# Designing a minibinder for a TetR family regulator

The target is a TetR family transcriptional regulator from Crocosphaera watsonii.

Target sequence: MPKPNKRPEIIIACQELLQKEGYQSLNMLAVAEKCEIAVSGLYYHFKNKDDLIKETIISYKNTFQSILTEIEREKDARKCLERLIDVYYLVLEPNNNKVCICVSLMNEFNTLPRPIIEELKSFCDLQVEWIVKVFQKTNPISQSEAAMLVAAFQNFMATARLRENAKYFKV

Starting binder: SEEEKRKKRRSAILEFLLFISVTTDIEEILEKLDEMAGDFSDDFIEAIKKKADENNWEEAFRIALDYYIYIREGDDDDFFFFYK

Predicted structure:
């Protein structure tokens, strides 16, 4: 019988660790433990930590793009954006200690390898371009306005933990 | 003109959305809302204040975003009819 392909499971484990711990804290041993495989099994699929992280971002982006393609079948721009907001809340679950990979990696921008930075830029561009595309159906939005909306979504999710702490101290 | 007024209101709501997105103190939302009150409808102000008083950041952000989207499509007067 052919061996099960562990590559998708490894990518999901890496994604969850990136969302919780970020780039500097992620190591191949932690990913292997989460997948219940030997570290040598990881290196069979990925050359190094950076290769795994890059491929994880690509997979995350592709999943998000598939969701956006399904949402854009909706002809009403308002409903498209409402569904996008629901995806952000449902997938990211800020109270469950998960944040967007972009948010998790933003504080480490100066230390990130160039290929990882390029994939993060591509993911941000995907979101901006999709919002512009959706508003072409009705009242066009500028690139800068779309970028401001994406920034608002990302920042709001990034600061969710700080708001929880602020509520605590106000009591 | 009516179109310029709508454009100004859309820009103000987007600025407010960006402000909410980085704010960690609920009182700062209320202060910002008072500062920008001339750019917003009374219904918008009341709806955001209600959610701020409830410490409901997610719903305040969602209301502002839904309103931004709604007023780009046209008439803004009946949006809050269903929120009350």
């Amino acid at each position: 019988m052919p061996k099960p392909n562990k590559r998708p499971e490894i990518i999901i484990a890496c994604q969850e660790l990136l969302q919780k711990e970020g780039y500097q804290s992620l190591n191949m041993l932690a990913v292997a433990e989460k997948c219940e495989i030997a570290v040598s099994g990881l290196y069979y699929h990925f050359k190094n930590k950076d290769d795994l992280i890059k491929e994880t971002i690509i997979s995350y982006k592709n999943t998000f793009q598939s969701i956006l393609t399904e949402i854009e079948r909706e002809k009403d721009a308002r409903k498209c954006l409402e569904r996008l907001i629901d995806v952000y809340y449902l997938v990211l679950e800020p109270n469950n200690n998960k944040v967007c990979i972009c948010v998790s990696l933003m504080n480490e921008f100066n230390t990130l390898p160039r290929p990882i930075i390029e994939e993060l830029k591509s993911f941000c561009d995907l979101q901006v371009e999709w919002i512009v595309k959706v508003f072409q159906k009705t009242n066009p939005i500028s690139q800068s306005e779309a970028a401001m909306l994406v920034a608002a979504f990302q920042n709001f999710m990034a600061t969710a933990r700080l708001r929880e702490n602020a509520k605590y101290f106000k009591v | 003109s009516e179109e310029e007024k709508r454009k100004k209101r859309r820009s103000a709501i987007l600025e407010f959305l960006l402000f909410i997105s980085v704010t960690t103190d609920i009182e700062e939302i209320l202060e910002k809302l008072d500062e920008m009150a001339g750019d917003f409808s009374d219904d918008f102000i009341e709806a955001i204040k209600k959610k701020a008083d409830e410490n409901n950041w997610e719903e305040a952000f969602r209301i502002a975003l839904d309103y931004y989207i709604y007023i780009r499509e046209g008439d803004d007067d009946d949006f809050f009819f269903f929120y009350k």

Every structure and every effect on binding described here is a computational prediction, not a measurement.

## The binder's helix 4

Does E58->D/Y70->F make the binder bind the target better? No, predicted binding stays about the same. In helix 4, the shorter D58 still rests against target Y89, and position 70 has no steady partner as tyrosine or phenylalanine. The starting binder is kept.

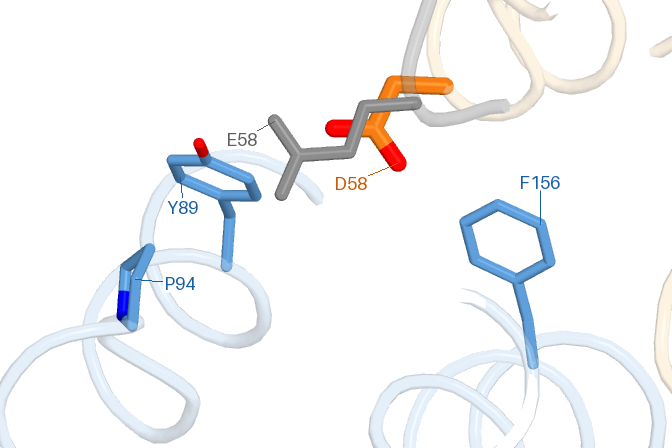
E58->D near target Y89 and F156, with the old side chain gray, the new one orange and target residues blue. Only one of the repeated predictions is pictured each time, with dashes for its possible hydrogen bonds; only those that persist from model to model count as bonds in the text.

What does Y68->M/Y70->R/R72->N do to affinity? It raises predicted affinity greatly, making this the best design so far. Flexible M68 keeps tyrosine's contact with target L149 and adds F135. N72 gives up arginine's salt bridge to target E145 but still hydrogen bonds with the N139 backbone, while binder R10 moves against target I141 and E145. R70 sits near the like-charged target R78. A closer fit around target F135 may explain the gain, though no substitution can claim it alone. All three carry forward.

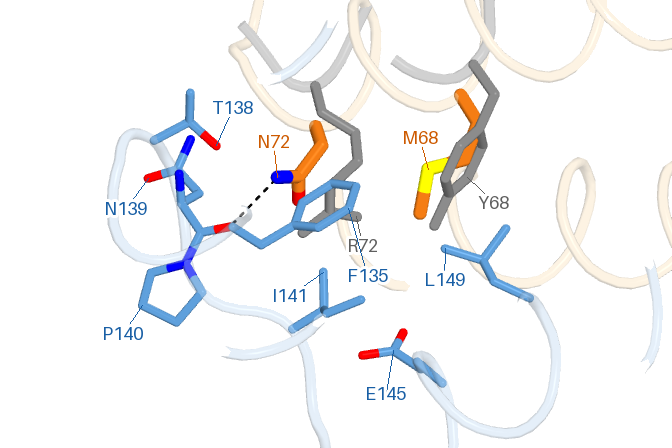
R72->N and Y68->M near target F135, N139, I141, E145 and L149.

## The middle of the interface

After R6->T/S21->M/K84->E, does the binder attach better? No, it is predicted to attach far less well, and the model cannot place it reliably. Binder R6 only grazed the target and K84 had no steady partner. S21, in helix 1, nestled against target A152, N155 and F156, with its backbone hydrogen bonded to F156 and T159. Methionine is probably too large for so close an approach.

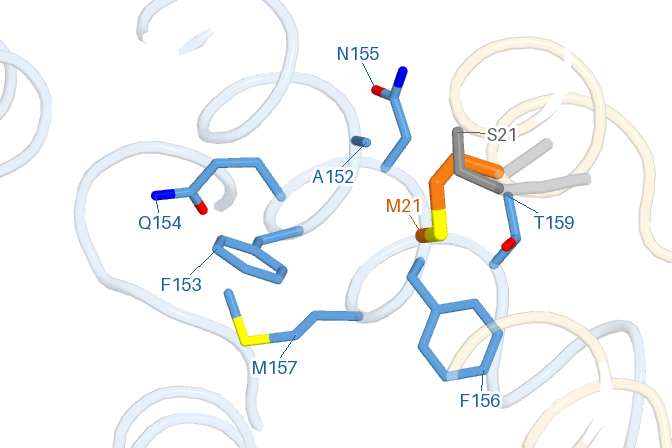
S21->M laid onto the earlier design's pose, near target A152, N155, F156 and T159.

Is N55->Y/L65->P a gain or a loss for binding? Seemingly a loss, by the prediction. Y55, in a binder loop, trades target K167 for K170. L65 lay against the hydrophobic target residues L81, I85 and F153, whereas proline reaches only F153. Proline also lacks the backbone NH that helix 4 needs, making it the likelier cause.

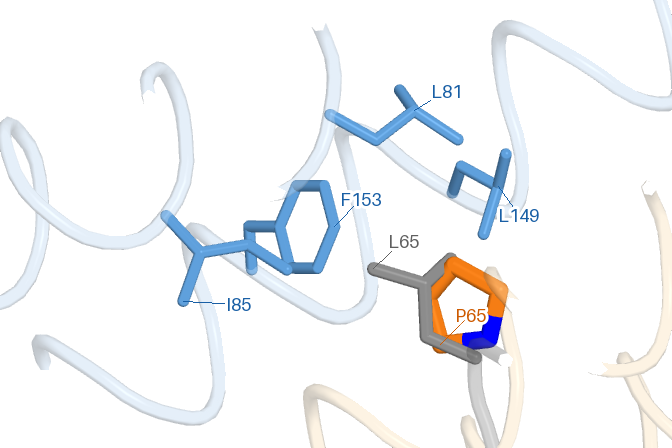
L65->P near target L81, I85, L149 and F153.

Does L65->M/M68->V/E73->F improve binding? No, computed binding is about the same, although the pose shifts. M65 keeps target I85 and F153 and exchanges L81 for L149. The smaller V68 only brushes target F135, while F73 spreads over target A77, R78, L81 and T138. Gains and losses may cancel, and the substitutions are not kept.

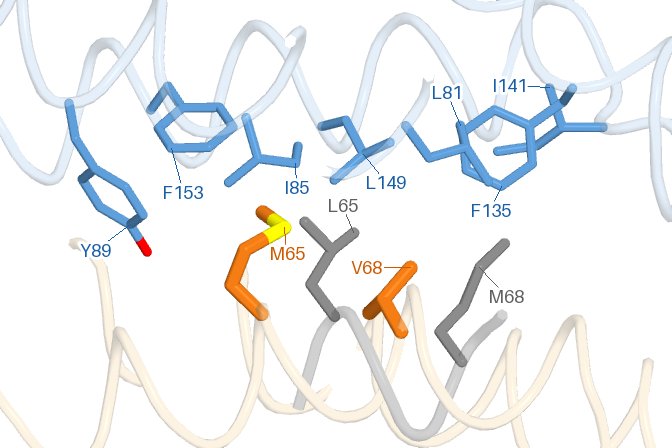
L65->M and M68->V near target I85, F135, L149 and F153.

## Helix 1 and the end of helix 4

How does R10->S/L14->Y affect affinity? It reduces predicted affinity. Binder R10 lay along target I141 and formed a salt bridge with E145, which the short, neutral serine hardly reaches. Y14 meets the same target residues as leucine did: E145, M148 and L149. The lost charge pair is the visible cost, though tyrosine's bulk may also matter.

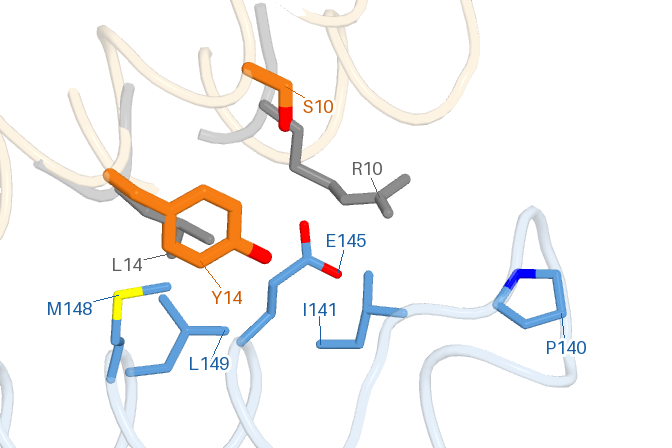
L14->Y and R10->S near target I141, E145, M148 and L149.

With L14->E/T24->Y/I69->E, does the binder attach better than before? No, modelled attachment is much poorer, with no dependable placement. Binder L14 covered target M148 and L149 beside E145, T24 touched target L162, and I69 met target R78 and L81. The glutamates put charge on greasy surfaces, and E14 would also face the acidic target E145, so either could be responsible.

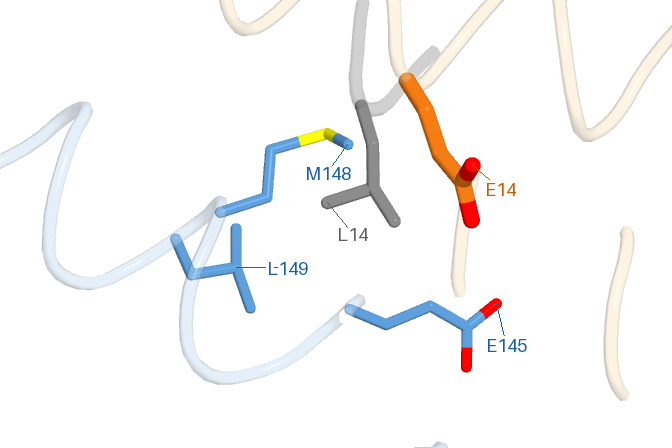
L14->E near target E145, M148 and L149.

Would you call R10->Y/R62->S/N72->L a gain or a loss? The prediction points to a large loss. Y10 touches target E145 without a salt bridge. S62 loses arginine's contact with target I85 and its salt bridge to D86. L72 lies against target F135 and I141, but its side chain cannot hydrogen bond to the N139 backbone. Hydrophobic contact apparently does not repay the missing polar links.

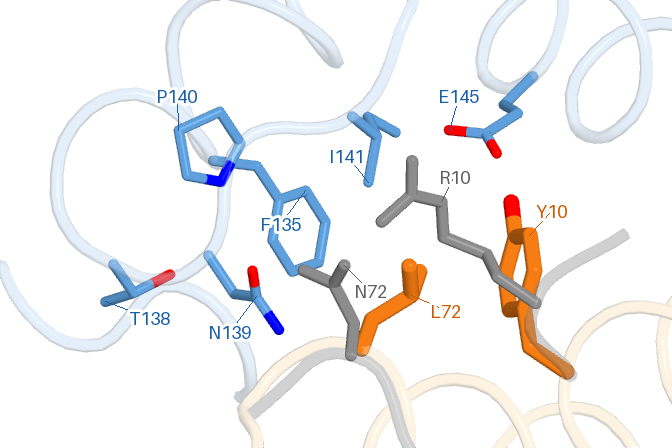
N72->L and R10->Y near target F135, N139, I141 and E145.

Does N72->K/F80->M make the binder bind better? No, it is predicted to bind much worse. K72 loses asparagine's hold on target F135 and N139 and finds no steady replacement. Binder position 80, in a loop, has no lasting target contact before or after, so position 72 is the stronger suspect.

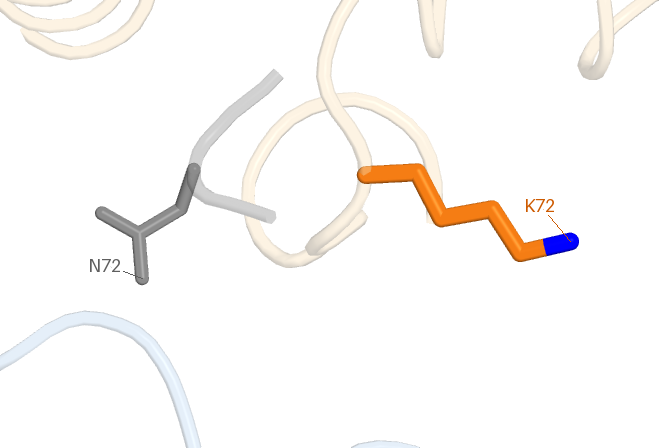
N72->K, with the old binder laid onto the new pose and no target residue close enough to draw.

What does L14->R/S21->V do to affinity? It sharply reduces predicted affinity, leaving the binding position uncertain. Arginine might seem a good partner for target E145, but it replaces the leucine covering target M148 and L149. Branched valine may crowd the spot where serine fitted against target A152 and F156. Their effects cannot be separated.

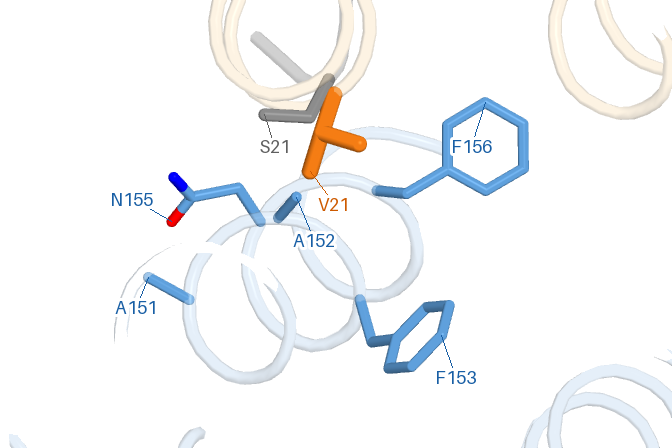
S21->V laid onto the earlier design's pose, near target A152, N155 and F156.

After L18->P/R62->E/E73->M, does the binder attach better? No, it is expected to attach less well. L18 sat against target M148, A151 and A152, while proline only skims that surface and may distort helix 1. E62 meets target Y89 but loses the salt bridge to D86. M73 keeps target T138 and adds R78, apparently too little to compensate.

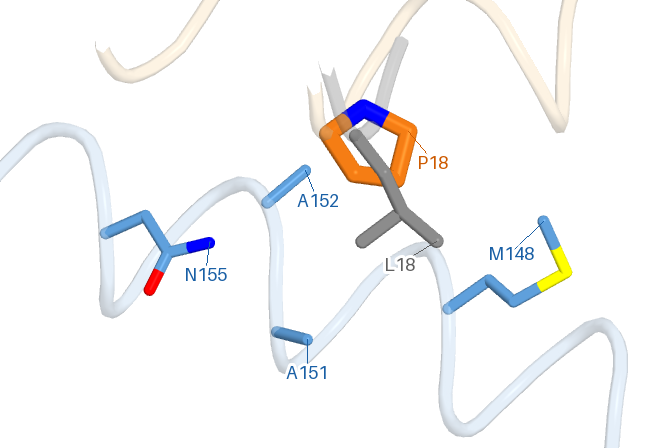
L18->P near target M148, A151, A152 and N155.

Is R10->P/I69->V/N72->D a gain or a loss? Seemingly a large loss, as computed. P10 cannot form a salt bridge with target E145, and the shorter V69 keeps target R78 but loses L81. D72 touches target N139 without the earlier hydrogen bonds or the F135 contact. Aspartate resembles asparagine in shape, yet its side chain cannot donate a hydrogen bond to a backbone carbonyl.

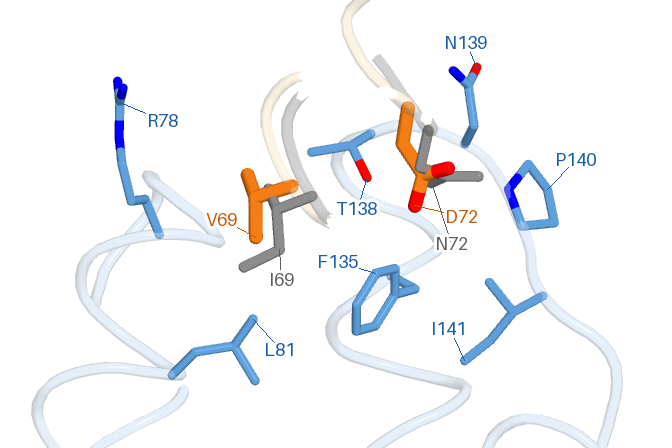
I69->V and N72->D near target R78, L81, F135 and N139.

## Along both contact helices

Does W57->F/M68->F strengthen binding? No, predicted binding stays about level. F57 meets target F156 and R163 just as tryptophan did, so a smaller ring seems sufficient. F68 keeps target F135 and L149 and adds I141, while binder R10 loses its snug fit against target I141 and E145. Neither substitution is kept.

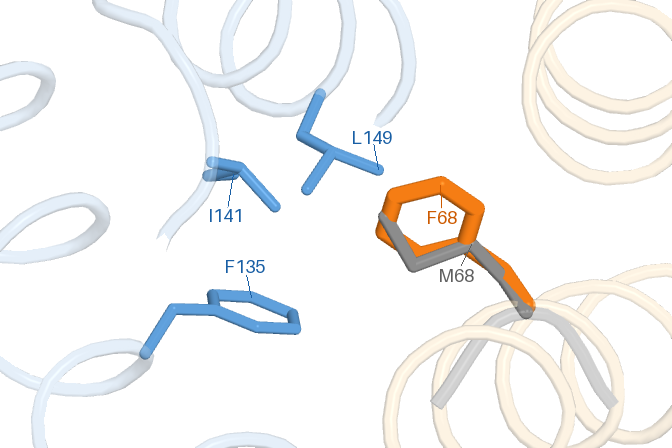
M68->F near target F135, I141 and L149.

What does R10->K/L18->Q do to affinity? It raises predicted affinity, and this becomes the best design so far. K10 leaves target I141 but preserves the salt bridge to E145. Q18 gives up target A151 and A152, stays against M148 and hydrogen bonds to its backbone. Binder T23 and E73 also gain hydrogen bonds, to target R163 and T138 respectively. These polar links may explain the improvement, and both substitutions carry forward.

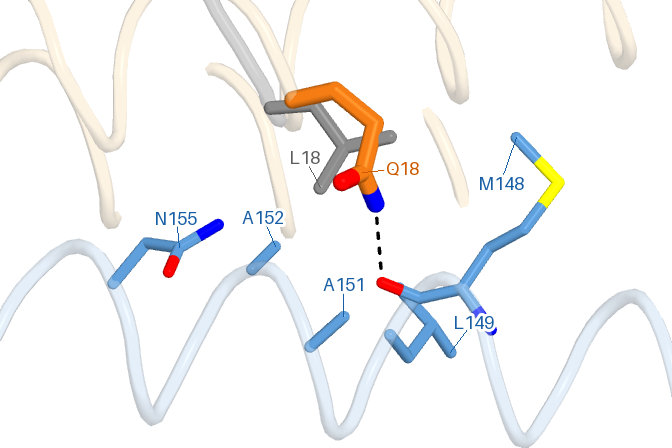
L18->Q near target M148, A151, A152 and N155.

With L17->Y/E58->Q/R70->Q, does the binder attach better? No, the model has it attaching far less well. Y17 presses against target L149, A152 and F153, where leucine made only light contact. Q58 and Q70 remove like charges near target D86 and R78. These changes look helpful, so the contacts offer no clear explanation. Tyrosine may wedge the surfaces apart, since binder L14 loses target M148 and binder S21 loses target N155.

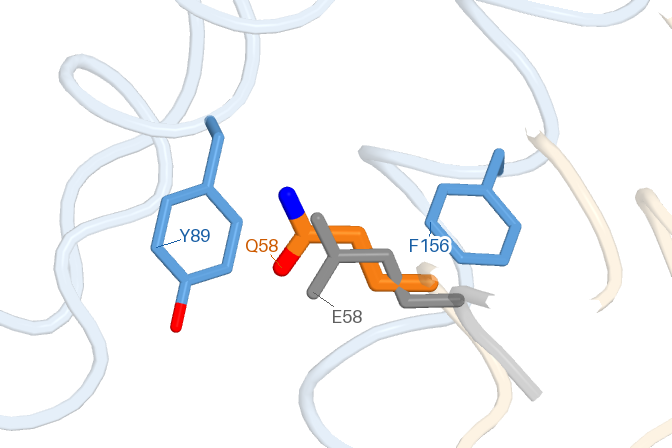
E58->Q near target Y89 and F156.

Does L14->H/I20->L/R70->K count as a gain or a loss? A large predicted loss, with no trustworthy placement of the binder. Binder I20 hydrogen bonded to target R163 through its backbone, which leucine shares, and K70 keeps arginine's charge. The more drastic change is polar histidine where leucine covered target M148 and L149, making it the likeliest cause.

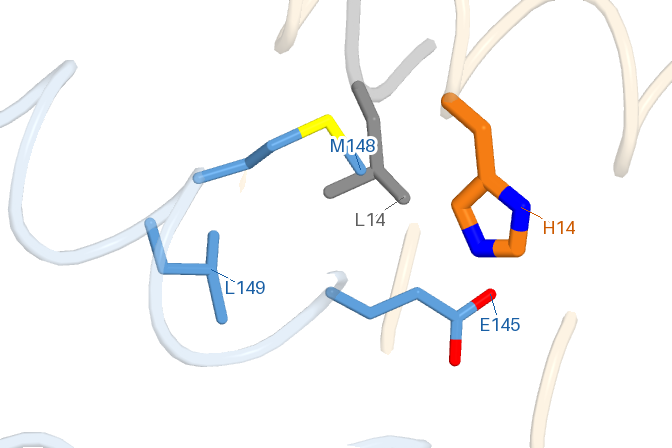
L14->H near target E145, M148 and L149.

Does L65->K/I69->V make the binder bind better? No, predicted binding is much worse, and the model settles on no convincing complex. Lysine would bury a charge where leucine met target L81, I85 and F153. Valine offers less surface than the isoleucine that reached target R78, L81 and F135. Both probably weaken the same hydrophobic patch.

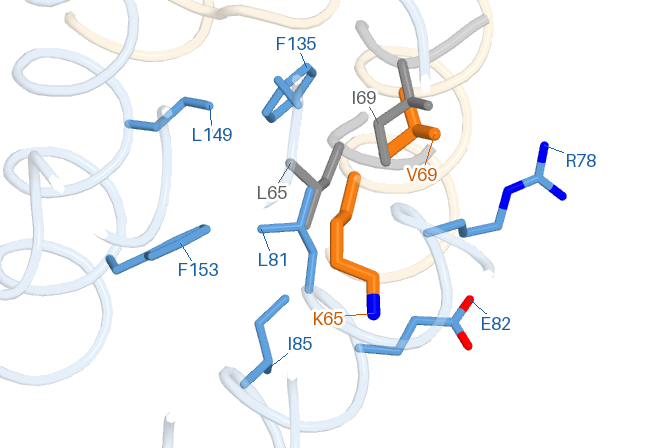
L65->K and I69->V laid onto the earlier design's pose, near target L81, I85, F135 and F153.

## What this target wants

The best design overall carries R10->K/L18->Q/Y68->M/Y70->R/R72->N and is predicted to bind far better than the starting binder.

Final binder: SEEEKRKKRKSAILEFLQFISVTTDIEEILEKLDEMAGDFSDDFIEAIKKKADENNWEEAFRIALDYMIRINEGDDDDFFFFYK

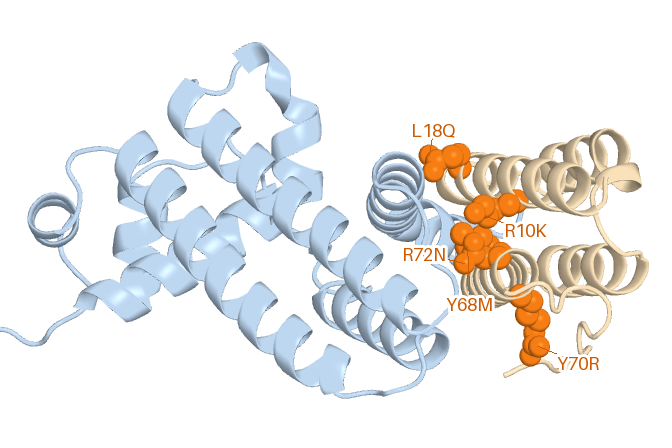
The final complex, with the target pale blue, the binder pale orange and side chains that differ from the start as orange spheres.

Because substitutions always came in groups, preferences at single positions are inferences. In the binder's helix 1, the predictions favor a positive residue at 10 for target E145, leucine at 14 over target M148 and L149, glutamine at 18 for the M148 backbone, and a small serine at 21 against target A152 and F156.

In helix 4, they favor an aromatic ring at 57 and hydrophobic side chains at 65, 68 and 69, facing target L81, I85, F135, F153 and F156. Binder F61 shares this surface but was never varied. Arginine at 62 suits target D86, and asparagine at 72 suits the target N139 backbone.

The predictions weigh against proline in either helix, charge at 14, 65 or 69, larger side chains at 21, and losing the salt bridges or the hydrogen bonds at 72. Extra contact alone does not reliably bring better predicted binding.